# A Nanobody Against a YdhG-like Domain

A lone histidine sits on a largely helical face of the target, a YdhG-like domain-containing protein from Alphaproteobacteria. Around it lie leucines, arginines and acidic side chains. The binder is a 121-residue nanobody (VHH), and residues are numbered sequentially along each chain. All structures and binding changes here come from a computational model, not from measurement.

Target: MTGVAAYIAAQPSETRARLSQLRALIHEVAQGDPRIGPLSESLKWGQPSFAAATGTPLRLEARDGGGIALLTHCQTSVISEMREALGTNVRFEGNRAMLLDASAPVPQDALRLMIHRALTYRL

Starting nanobody: QVQLQESGGGLEQPGGSLRLSCATSGVSPNASYLGWYRQAPGKQRELVATFIGRTSVYYADFVEGRFTISRDNAKNTVYLQMNGLRPEDTAVYYCHAMVRRGGTFPLESYWGQGTQVTVSS

Predicted starting complex, target first:
């Protein structure tokens, strides 16, 4: 079992399903743009991390109360760009996270936009 | 420099159609996000549809299959075909691009001046 798989398996059942959906979505976006190339998974600071040479890493964090954060490095422009593009339809935390409320539907199209931007950040 | 000019707005009846055009310059087809936002009176600007890179497209949920984004790279133009118009689609529609400036610099957002779409109630 990979470190990412173990992290997800350790979560409550609703959070596991949502994290698995986000993990699958990250791979889908990477596969959908041939410029991105191979995607690697690891744990960084105990959190699932997804990286491609063409971008900046994404991380997933399970939050107390069942929410999930999709994180990027705070020194990148990813979150500020997403805040401008997505407005108040999506919640953000500082310059590092898009927030997914525990019981809210997963905003797949907004996530595809952030994921794609992060994975192409250096292009 | 990036320039965006919208056209094609107007007054339409519910169930009608309009095609918005955005003439672009300074926007690479391969490296840009290029699409449409709208802002209704008293509301915040919201994404309608955008190309993501060359081939992928994002549509907001409220579009519900009624709108289609397309592009003609020979004319440097992106279009929004709007069918099944409803009064709640009344808004100023803005062309929007996120483009890279200067090598590895972050993408920057550029906006057109907007075109009014009004759907009679």
């Amino acid at each position: 079992m990979t470190g990412v798989a173990a992290y997800i398996a350790a979560q409550p059942s609703e959070t596991r399903a949502r994290l698995s959906q986000l993990r699958a979505l990250i791979h889908e976006v990477a596969q959908g743009d041939p410029r991105i190339g191979p995607l690697s998974e690891s744990l960084k600071w105990g959190q699932p991390s997804f990286a491609a040479a063409t971008g900046t890493p994404l991380r997933l964090e399970a939050r107390d109360g069942g929410g999930i954060a999709l994180l990027t490095h705070c020194q990148t422009s990813v979150i500020s760009e997403m805040r401008e593009a997505l407005g108040t339809n999506v919640r953000f935390e500082g310059n590092r996270a898009m927030l997914l409320d525990a019981s809210a539907p997963v905003p797949q199209d907004a996530l595809r936009l952030m994921i794609h931007r992060a994975l192409t950040y250096r292009l | 420099q990036v320039q965006l000019q919208e056209s094609g707005g107007g007054l339409e009846q519910p169930g009608g159609s309009l095609r918005l055009s955005c003439a672009t310059s300074g926007v690479s087809p391969n490296a840009s996000y290029l699409g449409w936002y709208r802002q209704a009176p008293g509301k915040q600007r919201e994404l309608v549809a955008t190309f993501i890179g060359r081939t992928s497209v994002y549509y907001a949920d409220f579009v519900e299959g009624r709108f289609t984004i397309s592009r003609d790279n020979a004319k440097n133009t992106v279009y929004l075909q709007m069918n099944g118009l409803r009064p709640e689609d009344t808004a100023v529609y803005y062309c929007h691009a996120m483009v890279r400036r200067g090598g590895t610099f972050p993408l920057e957002s550029y906006w057109g001046q907007g075109t009014q779409v009004t759907v009679s109630s």

The starting nanobody has no reliable predicted placement on the target. Each variant is built on the best design so far, called the working design.

## 1. P106R

P106R, in the binder's CDR3, appears to boost predicted binding greatly. The nanobody now settles into a defined position, with Arg106 resting against target Ser77 and hydrogen-bonding to Ser80. Arginine probably supplies reach and hydrogen-bond donors that proline lacks, and may also free the loop's backbone. This becomes the working design.

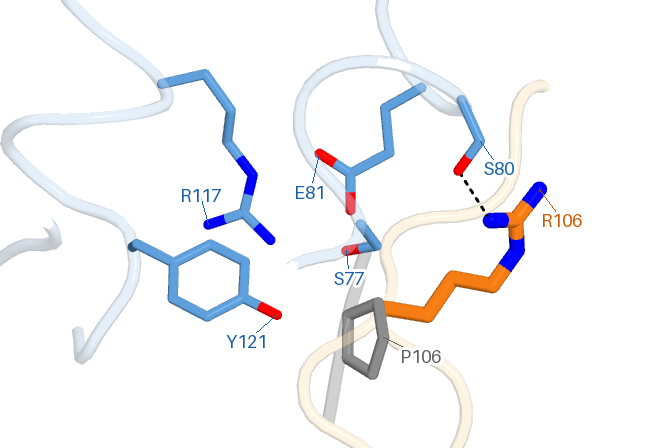
P106R near target Ser77, Ser80 and Glu81, with the old side chain gray, the new one orange and target residues blue. Each close-up shows one of several predicted models, with close polar atoms joined by dashes; the text follows the consensus of the predictions, so the two can differ.

## 2. Y33E

With Y33E, in CDR1, predicted binding gets much worse. Binder Tyr33 lies against target Leu113, His116 and Arg117, hydrogen-bonding to the histidine and to the arginine's backbone. Glutamate leaves no dependable placement, plausibly because a charged group cannot replace a ring in this partly nonpolar seat. Tyr33 stays.

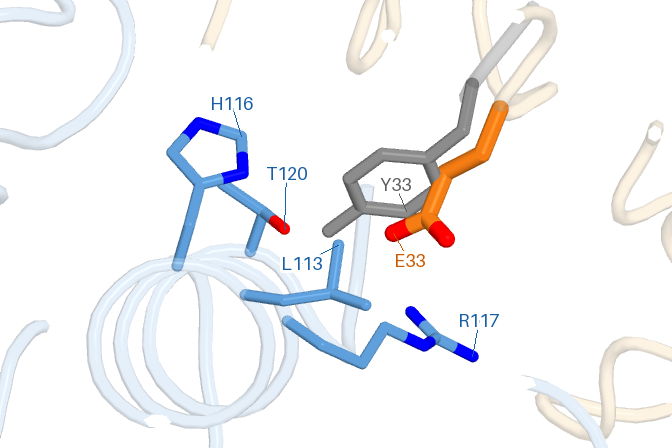
Y33E beside target Leu113, His116, Arg117 and Thr120.

## 3. L107H

The L107H variant shows sharply reduced binding in the model. Leu107, in CDR3, touches target Glu81 and Arg117, and its backbone hydrogen-bonds to Glu81. With histidine the complex becomes uncertain; a rigid ring may fit poorly between these side chains. Leucine is retained.

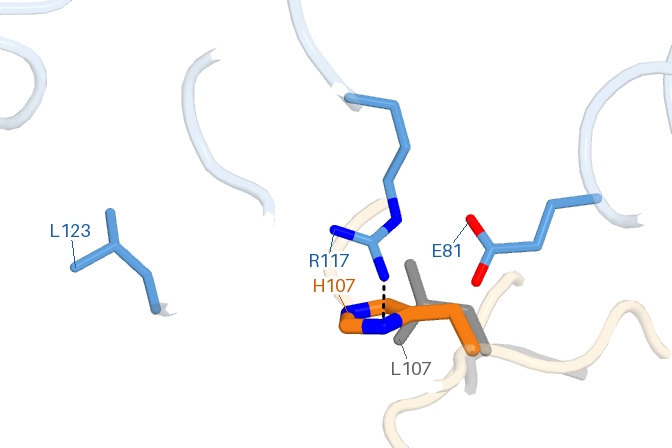
L107H with target Glu81, Arg117 and Leu123.

## 4. S109E

In this model, S109E leaves the nanobody far worse at binding. The small CDR3 serine sits against target Glu84, and the variant has no reliable placement. Crowding and repulsion between two carboxylates are both plausible causes. The substitution is dropped.

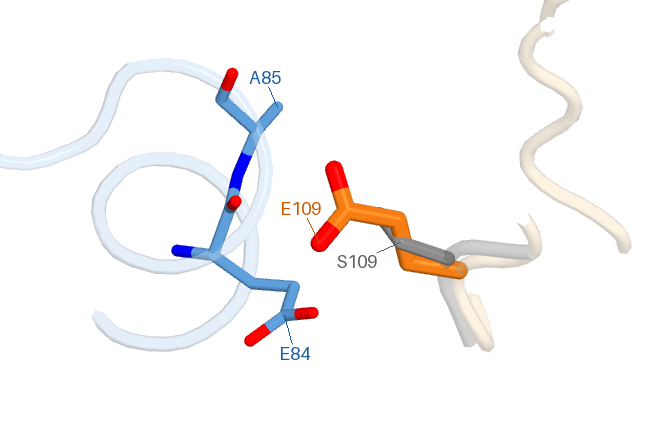
S109E, laid onto the earlier design's pose, beside target Glu84 and Ala85.

## 5. H96V

Against the working design, H96V is predicted to be the weaker binder. His96, at the base of CDR3, only grazes target Ala85, and valine makes no lasting contact. Elsewhere, binder Met98 loses touch with target Glu81, while the backbone of binder Asp61 gains a hydrogen bond to target Asp109. The histidine may help by supporting the loop, and it stays.

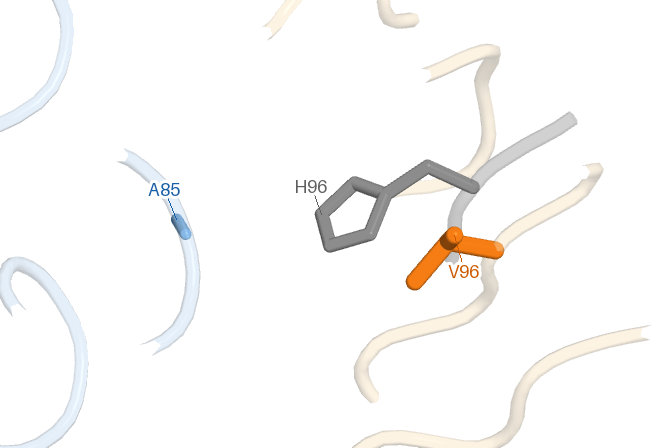
H96V next to target Ala85.

## 6. Y33A, S56L and L107N

If the binder takes on Y33A, S56L and L107N together, its engagement is expected to be impaired. Ala33 keeps none of the tyrosine's contacts. In CDR2, Leu56 reaches target His116 where serine had no steady partner, and Asn107 reproduces the leucine's contacts. The missing ring is the likeliest cause, though the effects are mixed together. None is kept.

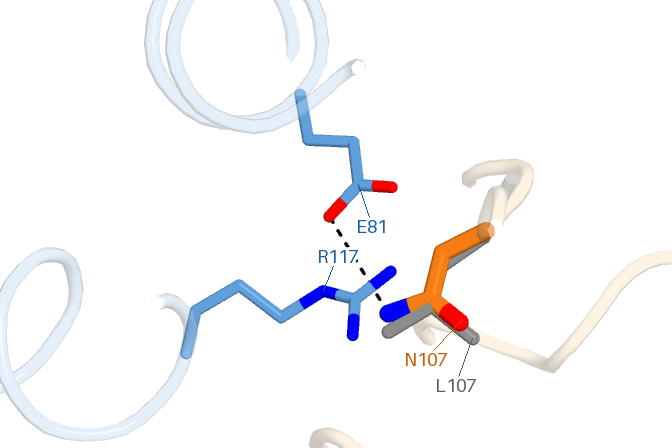
L107N, one of this variant's substitutions, with target Glu81 and Arg117.

## 7. L107N

Alone, L107N appears neutral for predicted binding. Asparagine keeps the backbone hydrogen bond to target Glu81 and still touches Glu81 and Arg117; the Asp61 backbone bond to target Asp109 also reappears. Since leucine and asparagine are similarly branched and histidine fares badly, shape seems to matter more than polarity. The previous variant's loss therefore points toward its other substitutions. Leu107 remains.

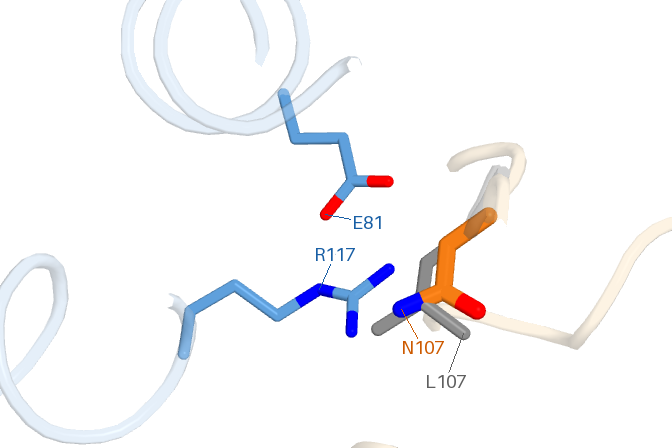
L107N with target Glu81 and Arg117.

## 8. R106N

With R106N, modelled binding gets worse. Asparagine still touches target Ser77 and hydrogen-bonds to it, but the bond to Ser80 is gone. A shorter, neutral side chain seems only a partial replacement near the target's acidic residues, so arginine is retained.

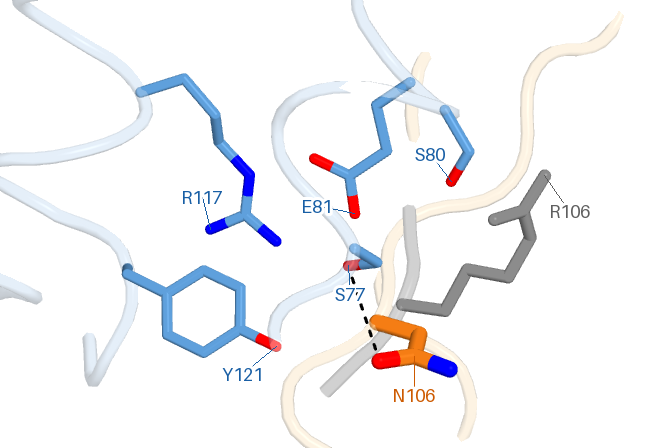
R106N near target Ser77, Ser80 and Glu81.

## 9. R106L

The R106L variant shows greatly reduced predicted binding. Leucine forms no hydrogen bond and merely brushes target Ser77, Glu81, Arg117 and Tyr121. Taken with proline and asparagine, this suggests that the position rewards hydrogen bonding, best of all from a long, positive side chain. Arg106 stays.

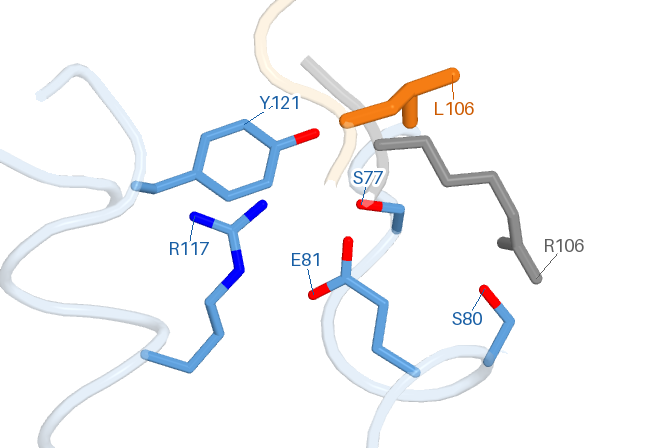
R106L among target Ser77, Ser80, Glu81, Arg117 and Tyr121.

## 10. R100Y, R106N and S109L

In this model, R100Y, R106N and S109L together leave the nanobody much worse at binding. These CDR3 positions had supplied a hydrogen bond to the backbone of target Leu123, the contacts with Ser77 and Ser80, and packing against Glu84, respectively. No convincing complex remains. R106N is already unfavorable alone, but the further loss cannot be divided between the other two. All are discarded.

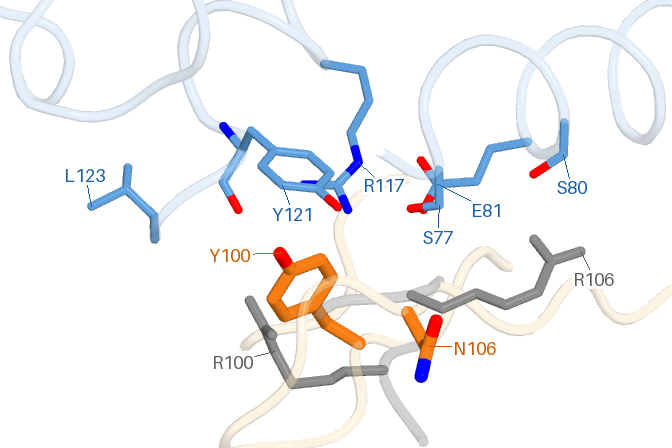
R100Y and R106N, laid onto the earlier design's pose, with target Ser77, Ser80 and Leu123.

## 11. Y58R

The Y58R variant is predicted to bind about as well as the working design. Tyr58, in CDR2, touches and hydrogen-bonds to target Asp109 and Arg112. Arginine keeps only the packing on Arg112, bringing like charges together. Gains elsewhere may compensate: binder Arg106 forms a salt bridge with target Glu84, and the Asp61 backbone bonds to target Asp109. The substitution is not adopted.

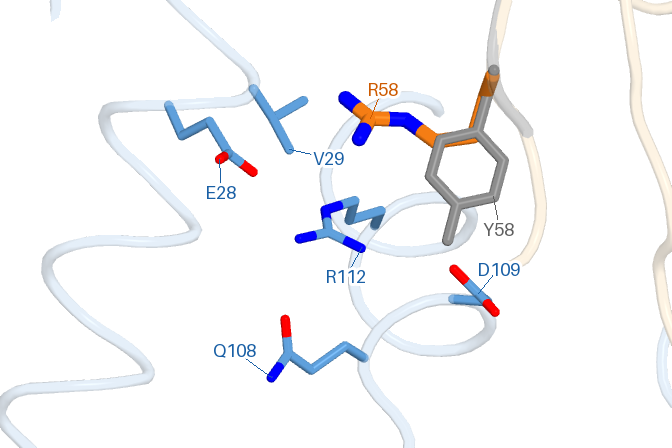
Y58R near target Gln108, Asp109 and Arg112.

## 12. I52R

If the binder takes on I52R, in CDR2, its engagement is expected to be greatly enhanced. Both isoleucine and arginine lie against target His116. The Arg106 salt bridge to target Glu84 and the Asp61 backbone bond to target Asp109 appear again, but both also accompanied the neutral Y58R, so the contacts do not explain a gain this large. I52R joins the working design.

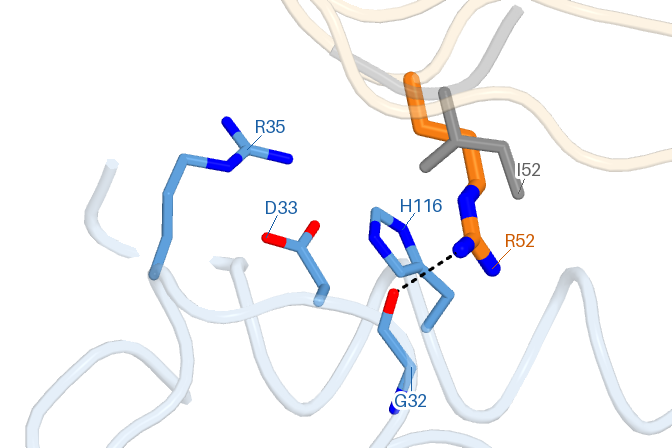
I52R with target Gly32, Asp33, Arg35 and His116.

## 13. S28D, Y58L and F105R

Together, S28D, Y58L and F105R appear to boost predicted binding. Position 28, in CDR1, has no steady partner before or after. Leu58 gives up the tyrosine's hydrogen bonds and lies against target Arg112 and Leu113.

In CDR3, Arg105 keeps the phenylalanine's backbone bond to target Arg117 and its packing on Tyr121 and Arg122. It adds a hydrogen bond to the Arg122 backbone, despite the nearby like charge. Binder Asp61 gains a hydrogen bond to target Gln108, while binder Met98 loses contact with Glu81. No single substitution can be credited, and all three are carried forward.

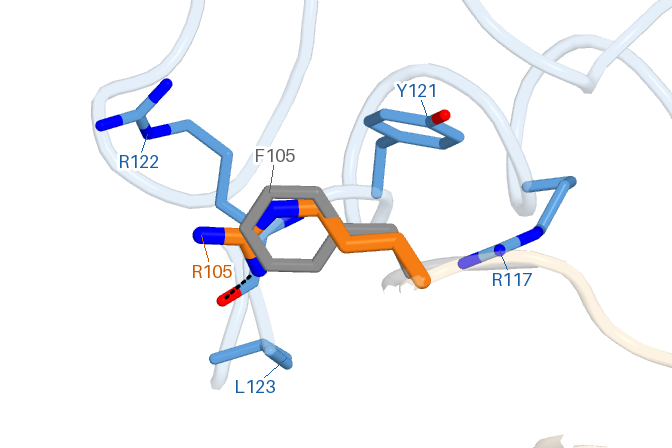
F105R with target Arg117, Tyr121, Arg122 and Leu123.

## 14. L58I

With L58I, predicted binding gets worse. Isoleucine touches the same target residues, Arg112 and Leu113, but binder Asp61 loses its bond to target Gln108. Branching next to the backbone, absent in leucine, tyrosine and arginine, may shift this edge of the interface. Leu58 is kept.

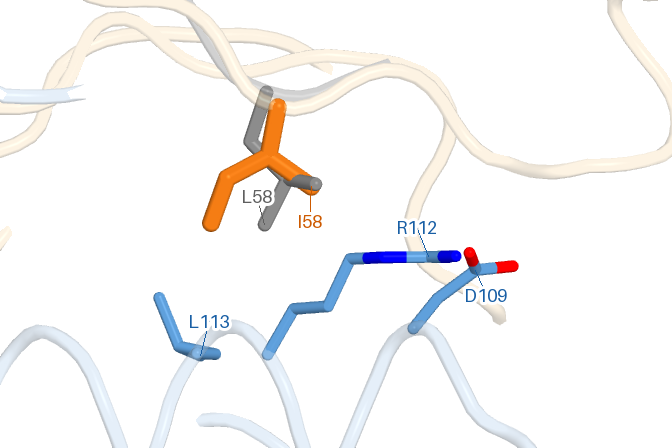
L58I beside target Asp109, Arg112 and Leu113.

## 15. G53L

The G53L variant shows essentially unchanged binding in the model. Gly53, in CDR2, only skims target Arg35, whereas leucine rests on His116 and Thr120. There is apparently room for a side chain, but the added contact brings no clear benefit. Glycine remains.

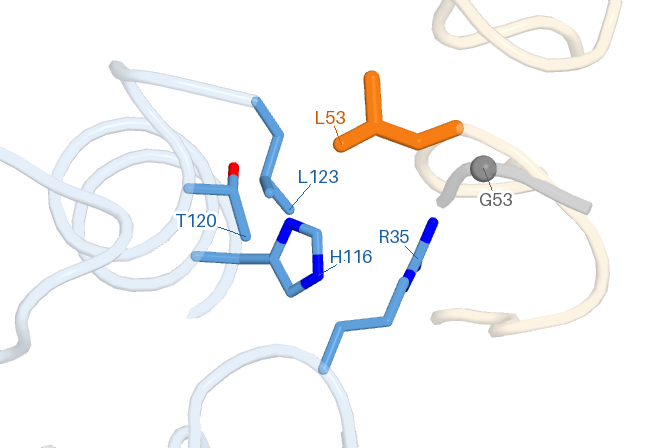
G53L among target Arg35, His116, Thr120 and Leu123.

## 16. Y33W, L107N and S109K

In this model, Y33W, L107N and S109K together leave the nanobody far worse at binding. Its placement becomes unreliable, including the Tyr33 contacts and the hold of Ser109 on target Glu84, which by now includes a backbone hydrogen bond. L107N was neutral in an earlier design, so suspicion falls on the bulkier tryptophan, the longer lysine, or both. The variant is set aside.

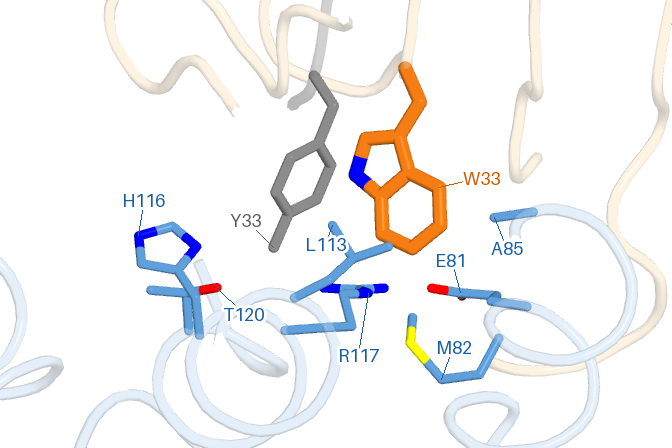
Y33W with target Leu113, His116, Arg117 and Thr120.

## What the target favors

The best design is variant 13, carrying S28D, I52R, Y58L, F105R and P106R. It has a confidently modelled interface and is predicted to bind far better than the start.

Final nanobody: QVQLQESGGGLEQPGGSLRLSCATSGVDPNASYLGWYRQAPGKQRELVATFRGRTSVLYADFVEGRFTISRDNAKNTVYLQMNGLRPEDTAVYYCHAMVRRGGTRRLESYWGQGTQVTVSS

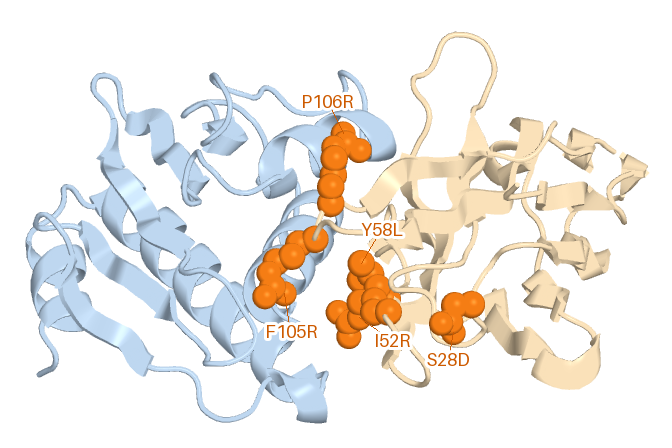
The final complex, with the target pale blue, the binder pale orange and side chains that differ from the start as orange spheres.

The predictions favor tyrosine at binder position 33, seated against target Leu113, His116 and Arg117, with arginine at 52 also lying on His116. At 106 they favor arginine, which spans target Ser77, Ser80 and Glu84. Position 107 accepts leucine or asparagine, and 109 is best left as serine; both bond to target glutamates through their backbones.

Around this core, leucine at 58 and arginine at 105 belong to a favorable combination, and Arg100 bonds to the backbone of target Leu123. The framework takes part too: Asp61 forms a salt bridge with target Arg112, while Tyr37 and Trp111 rest on target Ala85.

The predictions argue against glutamate at 33 or 109, histidine at 107, valine at 96, isoleucine at 58, and proline, leucine or asparagine at 106. Every variant altering Tyr33 or Ser109 fares worse, although several carry other substitutions as well.